The target is large ribosomal subunit protein bL21 from Sulfurovum sp.: MYAIIKASGQQFKVQEGDIICFDNMGLEPKSAVEFKEVLAVDNGELTVGTPFVEGAVVKGEVINEGRDKKVIIYKKRRRKDSKLKRGFRRDFTRVRITKIA

The starting antibody Fv, numbered sequentially along each chain, is: VH: QITLKESGPTLVKPTQTLTLTCTVSGFSVTTSYVHWIRQPPGKALEWLGVISGDSIILYNAAFMSRLTITKDNSKNQVVLTMNNMDPVDTATYYCARISRYSMSETYWGQGTLVTVSS VL: DIQMTQSPSSLSASVGDRVTITCKASQDIDDYLAWYQQKPGKAPKLLIYDADTLQTGVPDRFSGSGYGTDFTFTISSLQPEDIATYFCQQYFRLLLTFGQGTKLEIK

Computed backbone of the complex, before any changes:
């Protein structure tokens, strides 16, 4: 059983237990997240959305530690300017897929 | 001009389901984070959940068994559904556009007071 | 969850006084800290973000400072129109949390 989801402008083919990485959202580890932009689900029969499969949801649990907590005030001031620049260089959030419904 | 406006019932009986709609203008729900936040009278703000432009959803764990956040991209709307309302859920409910990477672009709706009583 | 502890809970001061409010995060949030003003019956108004950056259109008597866990909000010379509740908000995590607020009154 698998699903194809859209997240961060990308498509992911996922099964329960898979780990995916998408744009950092500042999520705490173990947070429960839902992906509702489900393009297809195959549970023995393929269902394809137009564009999304109605009623389908993919659930995940965050693994991500996606922030550098070691950045000091000097780097933080540079990161204020660099936040604008870092907005173009994205960090990632890691999520374990827990359920495909 | 960027606006968010909450609409829905202002009085709900205990055990009933609350449905609030956030209608957004001046930006697209497909490119922004829309948060739901409430404020009980005289108390601190409480975060309920968020939906991203890609319909990635996070709920406050304290409420997640009762909350559903959905989005209608064509109507530029975000909908909050909260089951099994109780008098302690009486609060002003806000939707807000809040971006961790661009806080200068923060916009709040005017809020809607929802009273839960018999 | 990141708890935001704000003090004092209320404050009474005279016009022209310097007012200081503090906010402490339960973990390091870098400078991902905002300060809001809220008047009765109104939505929160953003004053300061990134701990020390003034929002457009906000008078420069308002300021903020801090990094990590300890943050300070200052009104350099209190004005009559500054009667409101003030609170901090962290956005280090997408799960937003807010201080309990400081009710500011003028003697």
């Amino acid at each position: 059983m698998y699903a194809i989801i859209k997240a961060s402008g990308q498509q992911f083919k996922v099964q329960e237990g898979d780990i995916i990485c998408f744009d950092n959202m500042g999520l705490e580890p173990k947070s429960a997240v839902e992906f509702k932009e489900v393009l297809a689900v195959d549970n023995g029969e393929l269902t394809v959305g137009t564009p999304f499969v109605e009623g389908a949801v993919v659930k995940g649990e965050v693994i991500n530690e996606g922030r550098d907590k070691k950045v000091i005030i000097y780097k933080k001031r540079r990161r204020k300017d660099s936040k604008l620049k870092r907005g173009f260089r994205r960090d990632f959030t890691r999520v374990r897929i827990t359920k495909i419904a | 001009q960027i606006t968010l406006k909450e609409s829905g019932p202002t009085l709900v009986k205990p055990t009933q389901t609350l449905t609030l709609t956030c209608t957004v203008s001046g930006f697209s729900v497909t490119t922004s984070y829309v948060h739901w936040i409430r404020q009980p009278p005289g108390k601190a703000l409480e975060w309920l959940g968020v939906i991203s432009g890609d319909s990635i959803i996070l709920y406050n764990a304290a409420f997640m068994s009762r909350l559903t956040i959905t989005k209608d991209n064509s109507k530029n709307q975000v909908v909050l559904t909260m089951n099994n309302m109780d008098p302690v859920d009486t609060a002003t409910y806000y939707c807000a556009r809040i971006s961790r990477y661009s806080m200068s672009e923060t916009y709040w709706g005017q809020g809607t007071l929802v009273t839960v009583s018999s | 969850d990141i708890q935001m502890t704000q003090s004092p809970s209320s404050l009474s001061a005279s016009v022209g006084d310097r007012v200081t409010i503090t906010c402490k995060a339960s973990q390091d949030i870098d400078d991902y800290l905002a300060w809001y003003q809220q008047k009765p019956g109104k939505a929160p108004k953003l004053l300061i973000y990134d701990a020390d950056t003034l929002q457009t259109g906000v008078p420069d008597r308002f300021s903020g400072s801090g990094y990590g866990t300890d943050f300070t909000f200052t009104i350099s010379s209190l004005q009559p129109e500054d009667i409101a509740t003030y609170f901090c908000q962290q956005y280090f995590r997408l799960l937003l949390t807010f201080g309990q607020g400081t009710k500011l009154e003028i003697k």

All structures and effects on binding described here are computational predictions, not measurements.

Design 1 makes the mutations VH V29I in CDR-H1 and VH L58R in CDR-H2. The starting Fv, which is the first reference, has no reliable placement on the target, so neither old residue has assignable contacts. The predicted effect is negative. The mutant cannot be placed either, leaving no structural explanation.

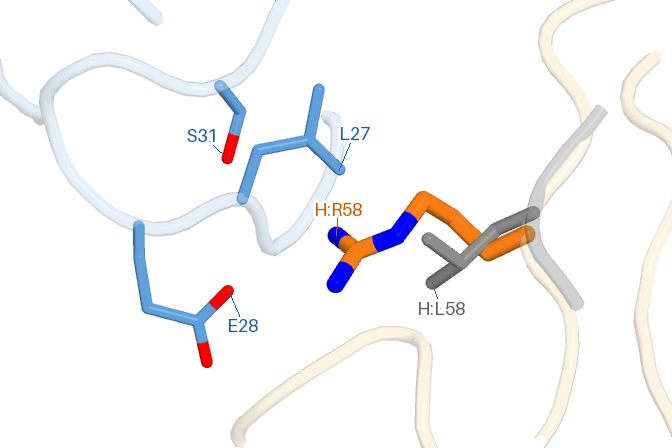
VH L58R near target L27, E28 and S31, with the old binder laid onto the new pose, the old side chain gray, the new one orange and target residues blue. Dashes in these pictures mark polar contacts in a single prediction; the description keeps to bonds found in a majority of the models.

Design 2 returns to the starting Fv with VH I57V in CDR-H2 and VL Y32W in CDR-L1, again at residues with no known partners. The modelled interface improves greatly, and this becomes the reference. A defined pose appears in which VH V57 forms a backbone-to-backbone hydrogen bond with target E34, a strand residue, and rests against target K36. VL W32 makes no consistent contact.

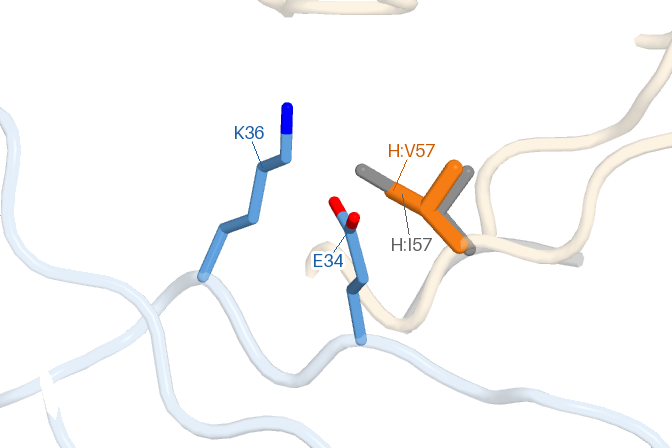
VH I57V beside target E34 and K36.

Design 3 applies VL W32Y alone, replacing a tryptophan that has no steady partner. The mutation is expected to reduce affinity. VL Y32 hydrogen-bonds to the backbone of target R79 and lies against target R79 and K83, but VH S55 and VH I56 lose their packing with target K36 and A7, respectively. Tryptophan may therefore help indirectly, through how CDR-H2 sits. Still, this design has a defined pose while differing from the start only by VH I57V.

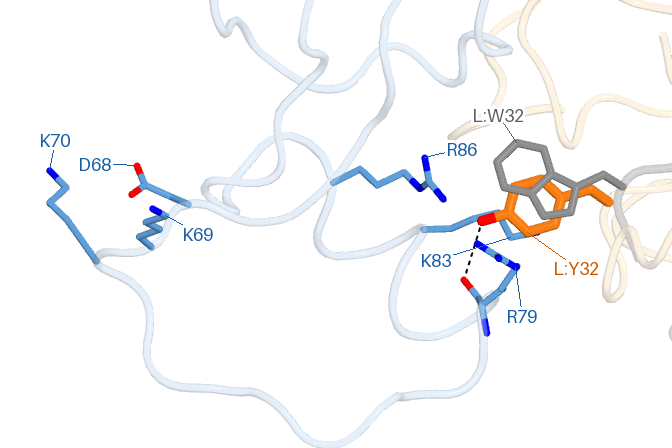
VL W32Y with target residues including R79, K83 and R86.

Design 4 combines VH R100D and VH Y101D in CDR-H3 with VL W32N. In the reference, VH R100 hydrogen-bonds to the backbone of target M25, VH Y101 grazes target N24, and VL W32 has no regular contact. The predicted effect is strongly negative, and no dependable pose remains. A more acidic CDR-H3 or the loss of aromatic bulk could be responsible.

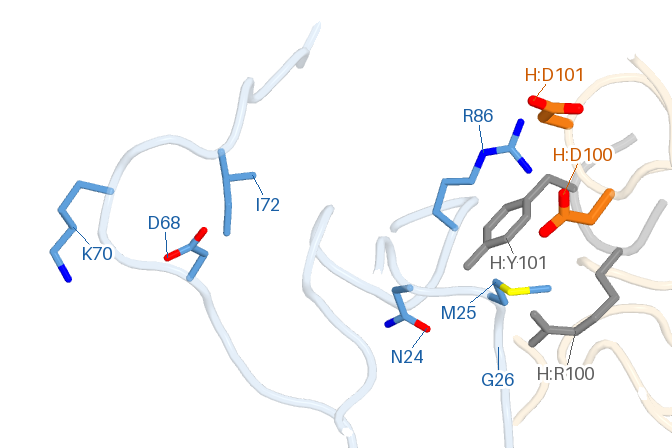
VH R100D and VH Y101D with target residues including N24, M25, G26 and R86.

Design 5 changes only the arginine that bonds to the target M25 backbone, with VH R100T. The modelled interface deteriorates sharply. VH T100 merely brushes target K83, and although VH Y59 gains hydrogen bonds, packing is lost between VH I56 and target A7, VH L58 and target V33, and VL L94 and target M25. Arginine's reach probably helps hold the pose, consistent with design 4.

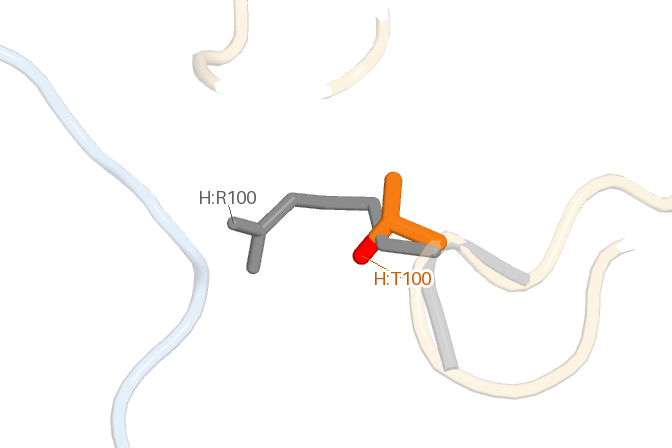
VH R100T, with the old binder laid onto the new pose and no target residue near enough to draw.

Design 6 introduces VH I56E in CDR-H2, where the isoleucine nestles among target A7, F22, M25 and F35. Affinity is expected to fall steeply, and the Fv loses its defined placement. These partners form a nonpolar patch, where a glutamate would likely have to shed its water without gaining a compensating charge.

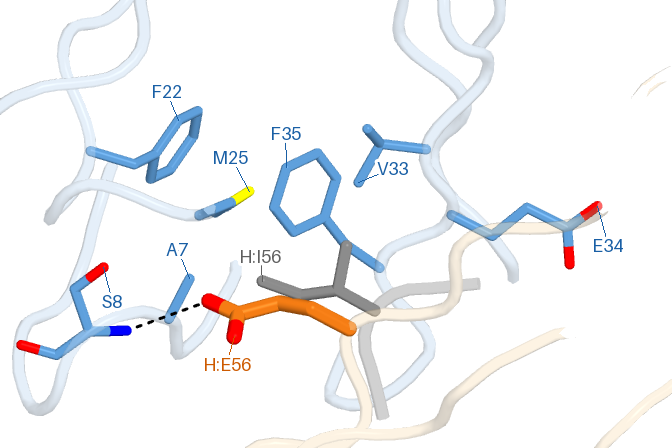
VH I56E with target residues including A7, F22, M25 and F35.

Design 7 carries VH V57L, at the valine that pairs with the target E34 backbone and touches target K36. Here the predicted effect is negative. Leucine keeps those contacts and adds packing on target E34, while VL D31 and VL D50 gain salt bridges to target R79 and K80. However, VH D54 loses its bond to the target G9 backbone and VH S55 its packing on target K36, suggesting that the longer side chain displaces CDR-H2.

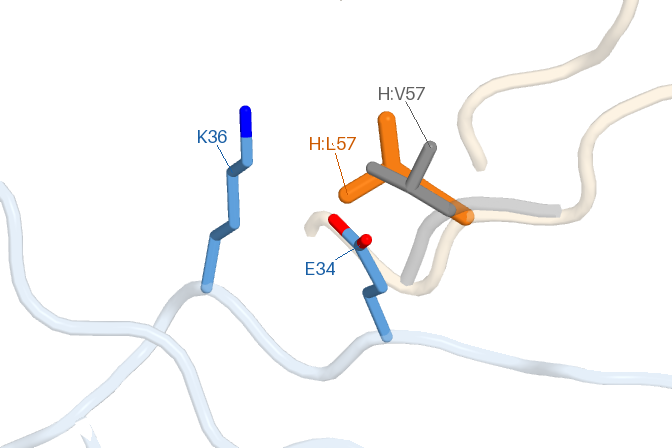
VH V57L next to target E34 and K36.

Design 8 brings together VH V34M in CDR-H1, VL W32F and VL R93Y in CDR-L3. Of the old residues, only VL R93 engages steadily: it bonds to the target L27 backbone, lies against target L27 and E28, and forms a salt bridge with target E65. The modelled interface improves, making this the reference. In a shifted pose, VL Y93 spreads over target G26, L27 and E28, VL F32 meets target K85, and VH M34 has no stable contact. A flat ring may suit that target loop, offsetting the lost salt bridge and the lost bond from VH R100 to target M25, but no mutation can be credited alone.

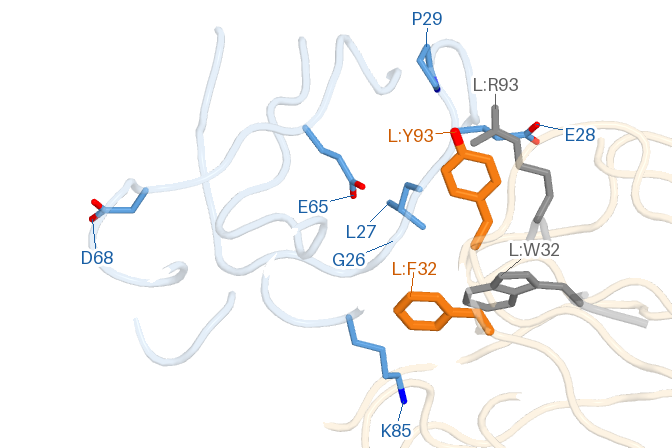
VL R93Y and VL W32F with target residues including G26 to P29, E65 and K85.

Design 9 pairs VH G53R in CDR-H2 with VL F32V. The glycine is only just in contact with target E37, and the phenylalanine leans on target K85. The pair is expected to reduce affinity. VH R53 forms no salt bridge with target E37, VL V32 moves to target R86, and VH I56 loses target F22. The smaller VL side chain may pack less well, though the contacts give no clear cause.

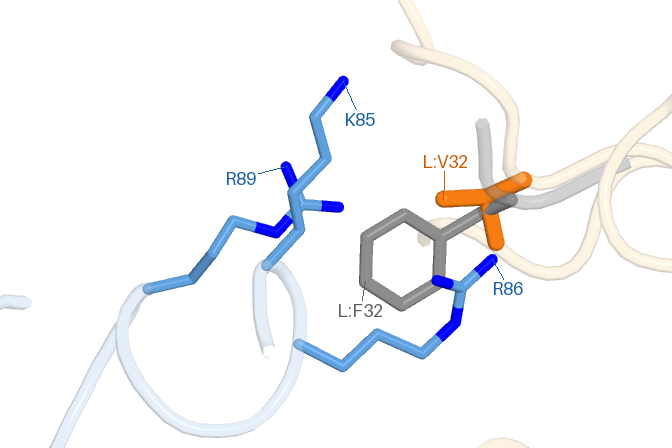
VL F32V among target K85, R86 and R89.

Design 10 tests VH V57Y with VL Q27R in CDR-L1. The valine contacts target E34 and K36, whereas the glutamine only skims target E28. The modelled interface deteriorates severely, leaving no trustworthy pose. Given the leucine result, excess bulk at VH 57 is a plausible cause, although the VL mutation may contribute.

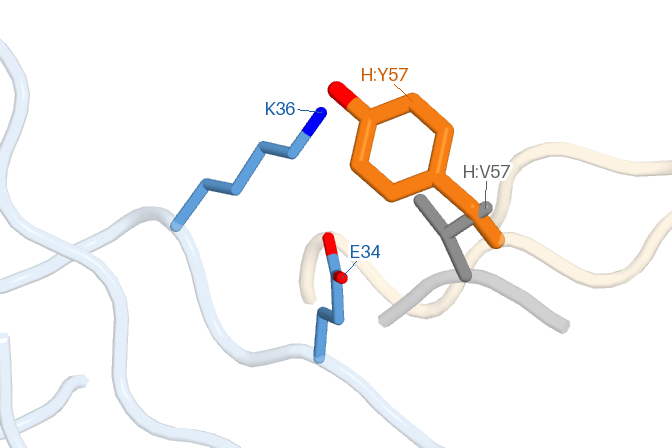
VH V57Y alongside target E34 and K36.

Design 11 alters CDR-H2 with VH S55Q and VH Y59V. The serine shares a backbone hydrogen bond with target K36 and sits against target E37; the tyrosine lightly touches target A32, E34 and K36. A large negative effect is predicted, and the Fv can no longer be placed reliably. Glutamine may crowd the backbone pairing, or the loop may need the tyrosine's support.

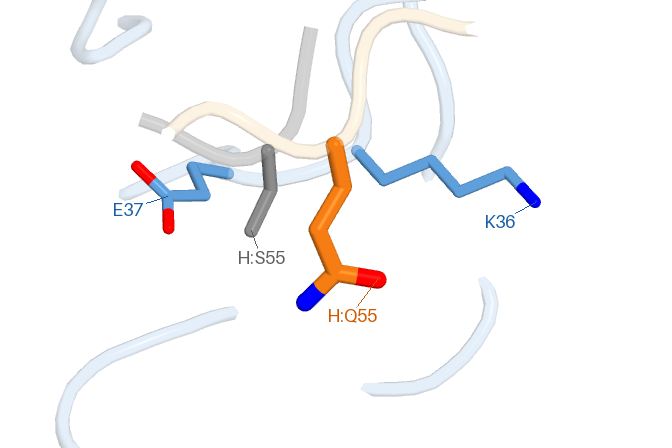
VH S55Q near target K36 and E37.

Design 12 makes VL L95S in CDR-L3, where leucine has marginal contact with target E28. The predicted effect is slightly positive, and this design becomes the reference. Serine's contact with target E28 is just as marginal, and VH I56 loses target F22. A small polar residue may be more comfortable beside glutamate, but no new contact explains the gain.

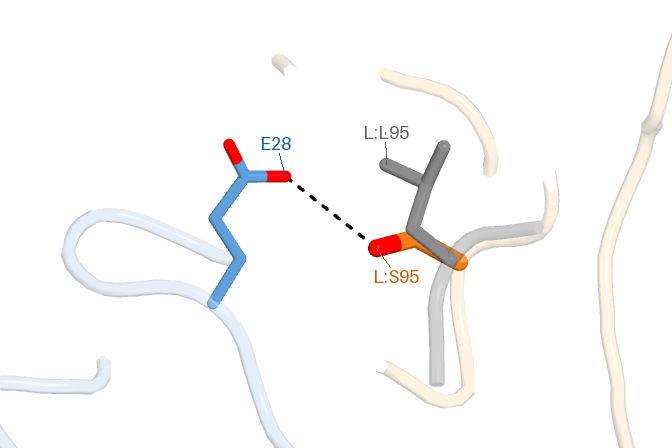
VL L95S beside target E28.

Design 13 reinstates earlier residues through VL F32W and VL Y93R. In the current reference, VL F32 lies against target R86 and VL Y93 covers target G26 to P29. Predicted affinity is essentially unchanged, so the reference stays. The pose shifts, with VL W32 on target D68 and V71, and VL R93 recovering its bond to the target L27 backbone and its salt bridge with target E65. The two residue pairs seem to offer comparable arrangements.

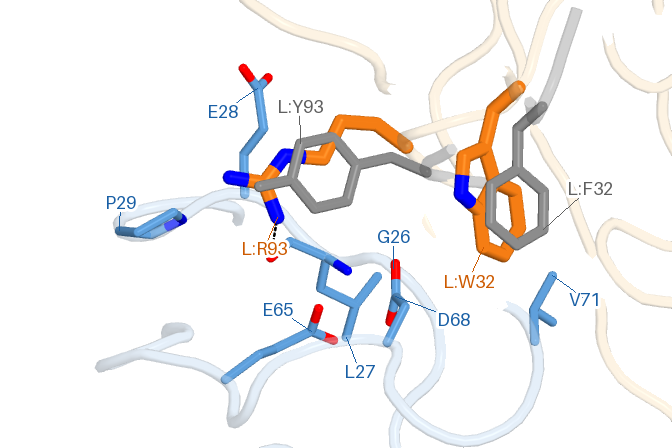
VL Y93R and VL F32W with target G26 to P29, E65, D68 and V71.

Design 14 changes CDR-L3 with VL F92D and VL Y93L. The phenylalanine scarcely reaches target G26, while the tyrosine spans target G26 to P29. The modelled interface neither improves nor deteriorates appreciably, and the mutations are not kept. In another shifted pose, VL D92 forms a salt bridge with target R67 and VL L93 touches only target E28. The added charge pair may balance the reduced packing.

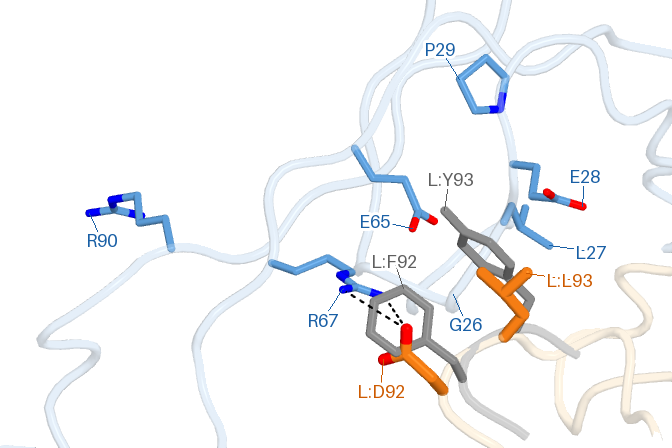
VL F92D and VL Y93L with target residues including G26 to P29 and R67.

Design 15 comprises VH L58N, VH S102R in CDR-H3 and VL L94Q in CDR-L3. VH L58 rests on target L27 and V33, VH S102 has no steady partner, and VL L94 pairs with the target G26 backbone and touches target L27. The predicted effect is about neutral, leaving the reference in place. VH N58 trades target V33 for a bond to the target A32 backbone, VL Q94 adds a bond to the target M25 backbone, and VH R102 stays unengaged. Polar gains and nonpolar losses perhaps cancel.

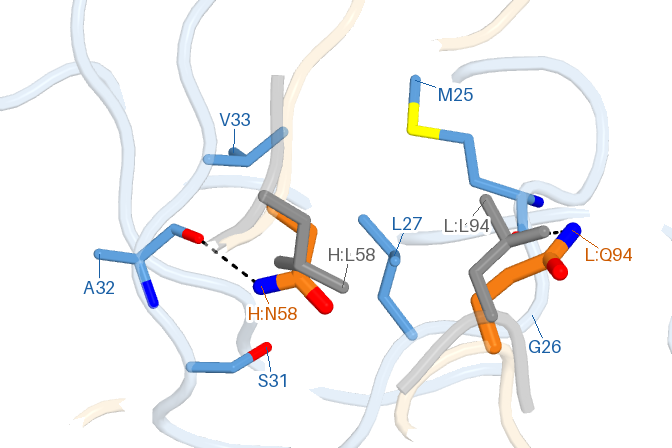
VL L94Q and VH L58N with target M25 to L27 and S31 to V33.

Design 16 couples VL L94Q with VH M34I. The leucine contacts target G26 and L27, and the methionine has no consistent target contact. Together the mutations are expected to enhance affinity slightly, and both enter the reference. VL Q94 retains the leucine's contacts and again bonds to the target M25 backbone. Its amide plausibly suits the loop's exposed backbone, though an indirect effect of VH I34, still without a partner, cannot be excluded.

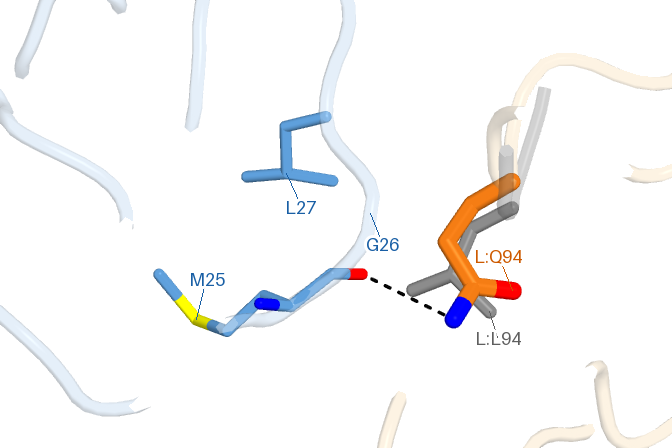
VL L94Q against target M25, G26 and L27.

Design 17 applies VL Y93R and VL Q94L. The tyrosine covers target G26 to P29, and the glutamine bonds to the backbones of target M25 and G26. The modelled interface deteriorates greatly. VL R93 regains target E65, but VL L94 replaces the bond to target M25 with packing, and VL D31 and VL F32 both lose target R86. These losses may explain the drop. Because the same arginine and leucine are tolerated in design 13, their value seems to depend on the residues at VL 32 or VH 34.

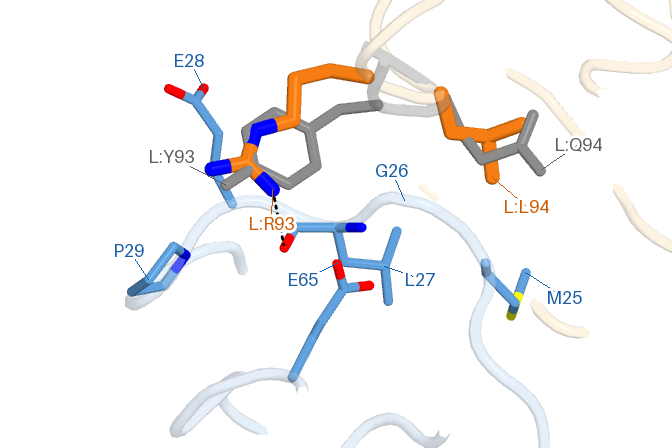
VL Y93R and VL Q94L with target M25 to P29 and E65.

Design 18 makes VH V57I, at the valine bonded to the target E34 backbone and packed against target K36. No appreciable change in affinity is predicted, and valine is retained. Isoleucine preserves both contacts, while CDR-L1 exchanges target R86 for salt bridges with target K75 and R78. Either beta-branched residue apparently fits in this background, so valine's early advantage is not general.

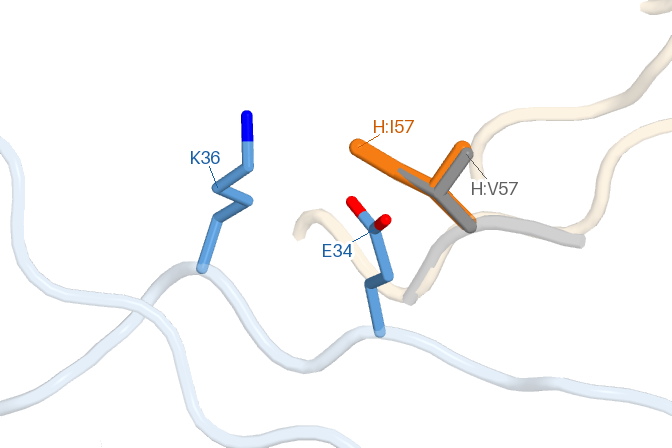
VH V57I with target E34 and K36.

The best design overall is design 16, whose modelled interface is confidently placed and greatly improved over the start. It carries VH V34I and I57V, with VL Y32F, R93Y, L94Q and L95S: VH: QITLKESGPTLVKPTQTLTLTCTVSGFSVTTSYIHWIRQPPGKALEWLGVISGDSIVLYNAAFMSRLTITKDNSKNQVVLTMNNMDPVDTATYYCARISRYSMSETYWGQGTLVTVSS VL: DIQMTQSPSSLSASVGDRVTITCKASQDIDDFLAWYQQKPGKAPKLLIYDADTLQTGVPDRFSGSGYGTDFTFTISSLQPEDIATYFCQQYFYQSLTFGQGTKLEIK

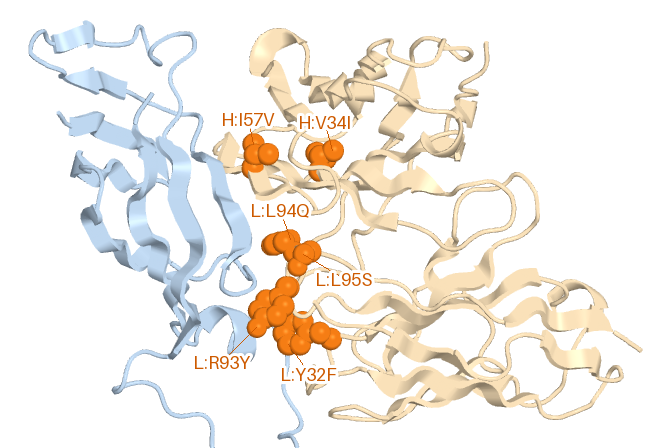
The whole final complex, with the target pale blue, the binder pale orange and side chains that differ from the start as orange spheres.

Against this target, the predictions favor a CDR-H2 that pairs backbone to backbone with target E34 and K36, through VH V57 and VH S55. VH 57 does best with a compact beta-branched side chain, a shape suited to an extended backbone. VH 56 calls for a hydrophobic residue against target M25 and F35, and VH L58 adds packing on target L27, S31 and V33. At VH 100, arginine is preferred over the shorter residues tried, and in the best design it reaches target N24 and G26.

In VL, the predictions favor covering the target loop from M25 to P29 with an aromatic ring at VL 93, an amide at VL 94 and a small polar residue at VL 95, where serine ends up hydrogen-bonded to target E28. Acidic VL D31 and VL D50, with aromatic VL F32 and VH Y101, surround target R86, although this side of the interface changes partners readily.

The models argue against a negative charge at VH 56, shortening VH R100, and leucine or probably anything bulkier at VH 57. They also disfavor VH S55Q with VH Y59V and, in the final background, VL Y93R with VL Q94L. New peripheral salt bridges or hydrogen bonds are not enough to raise predicted affinity when CDR-H2 loses contacts in exchange.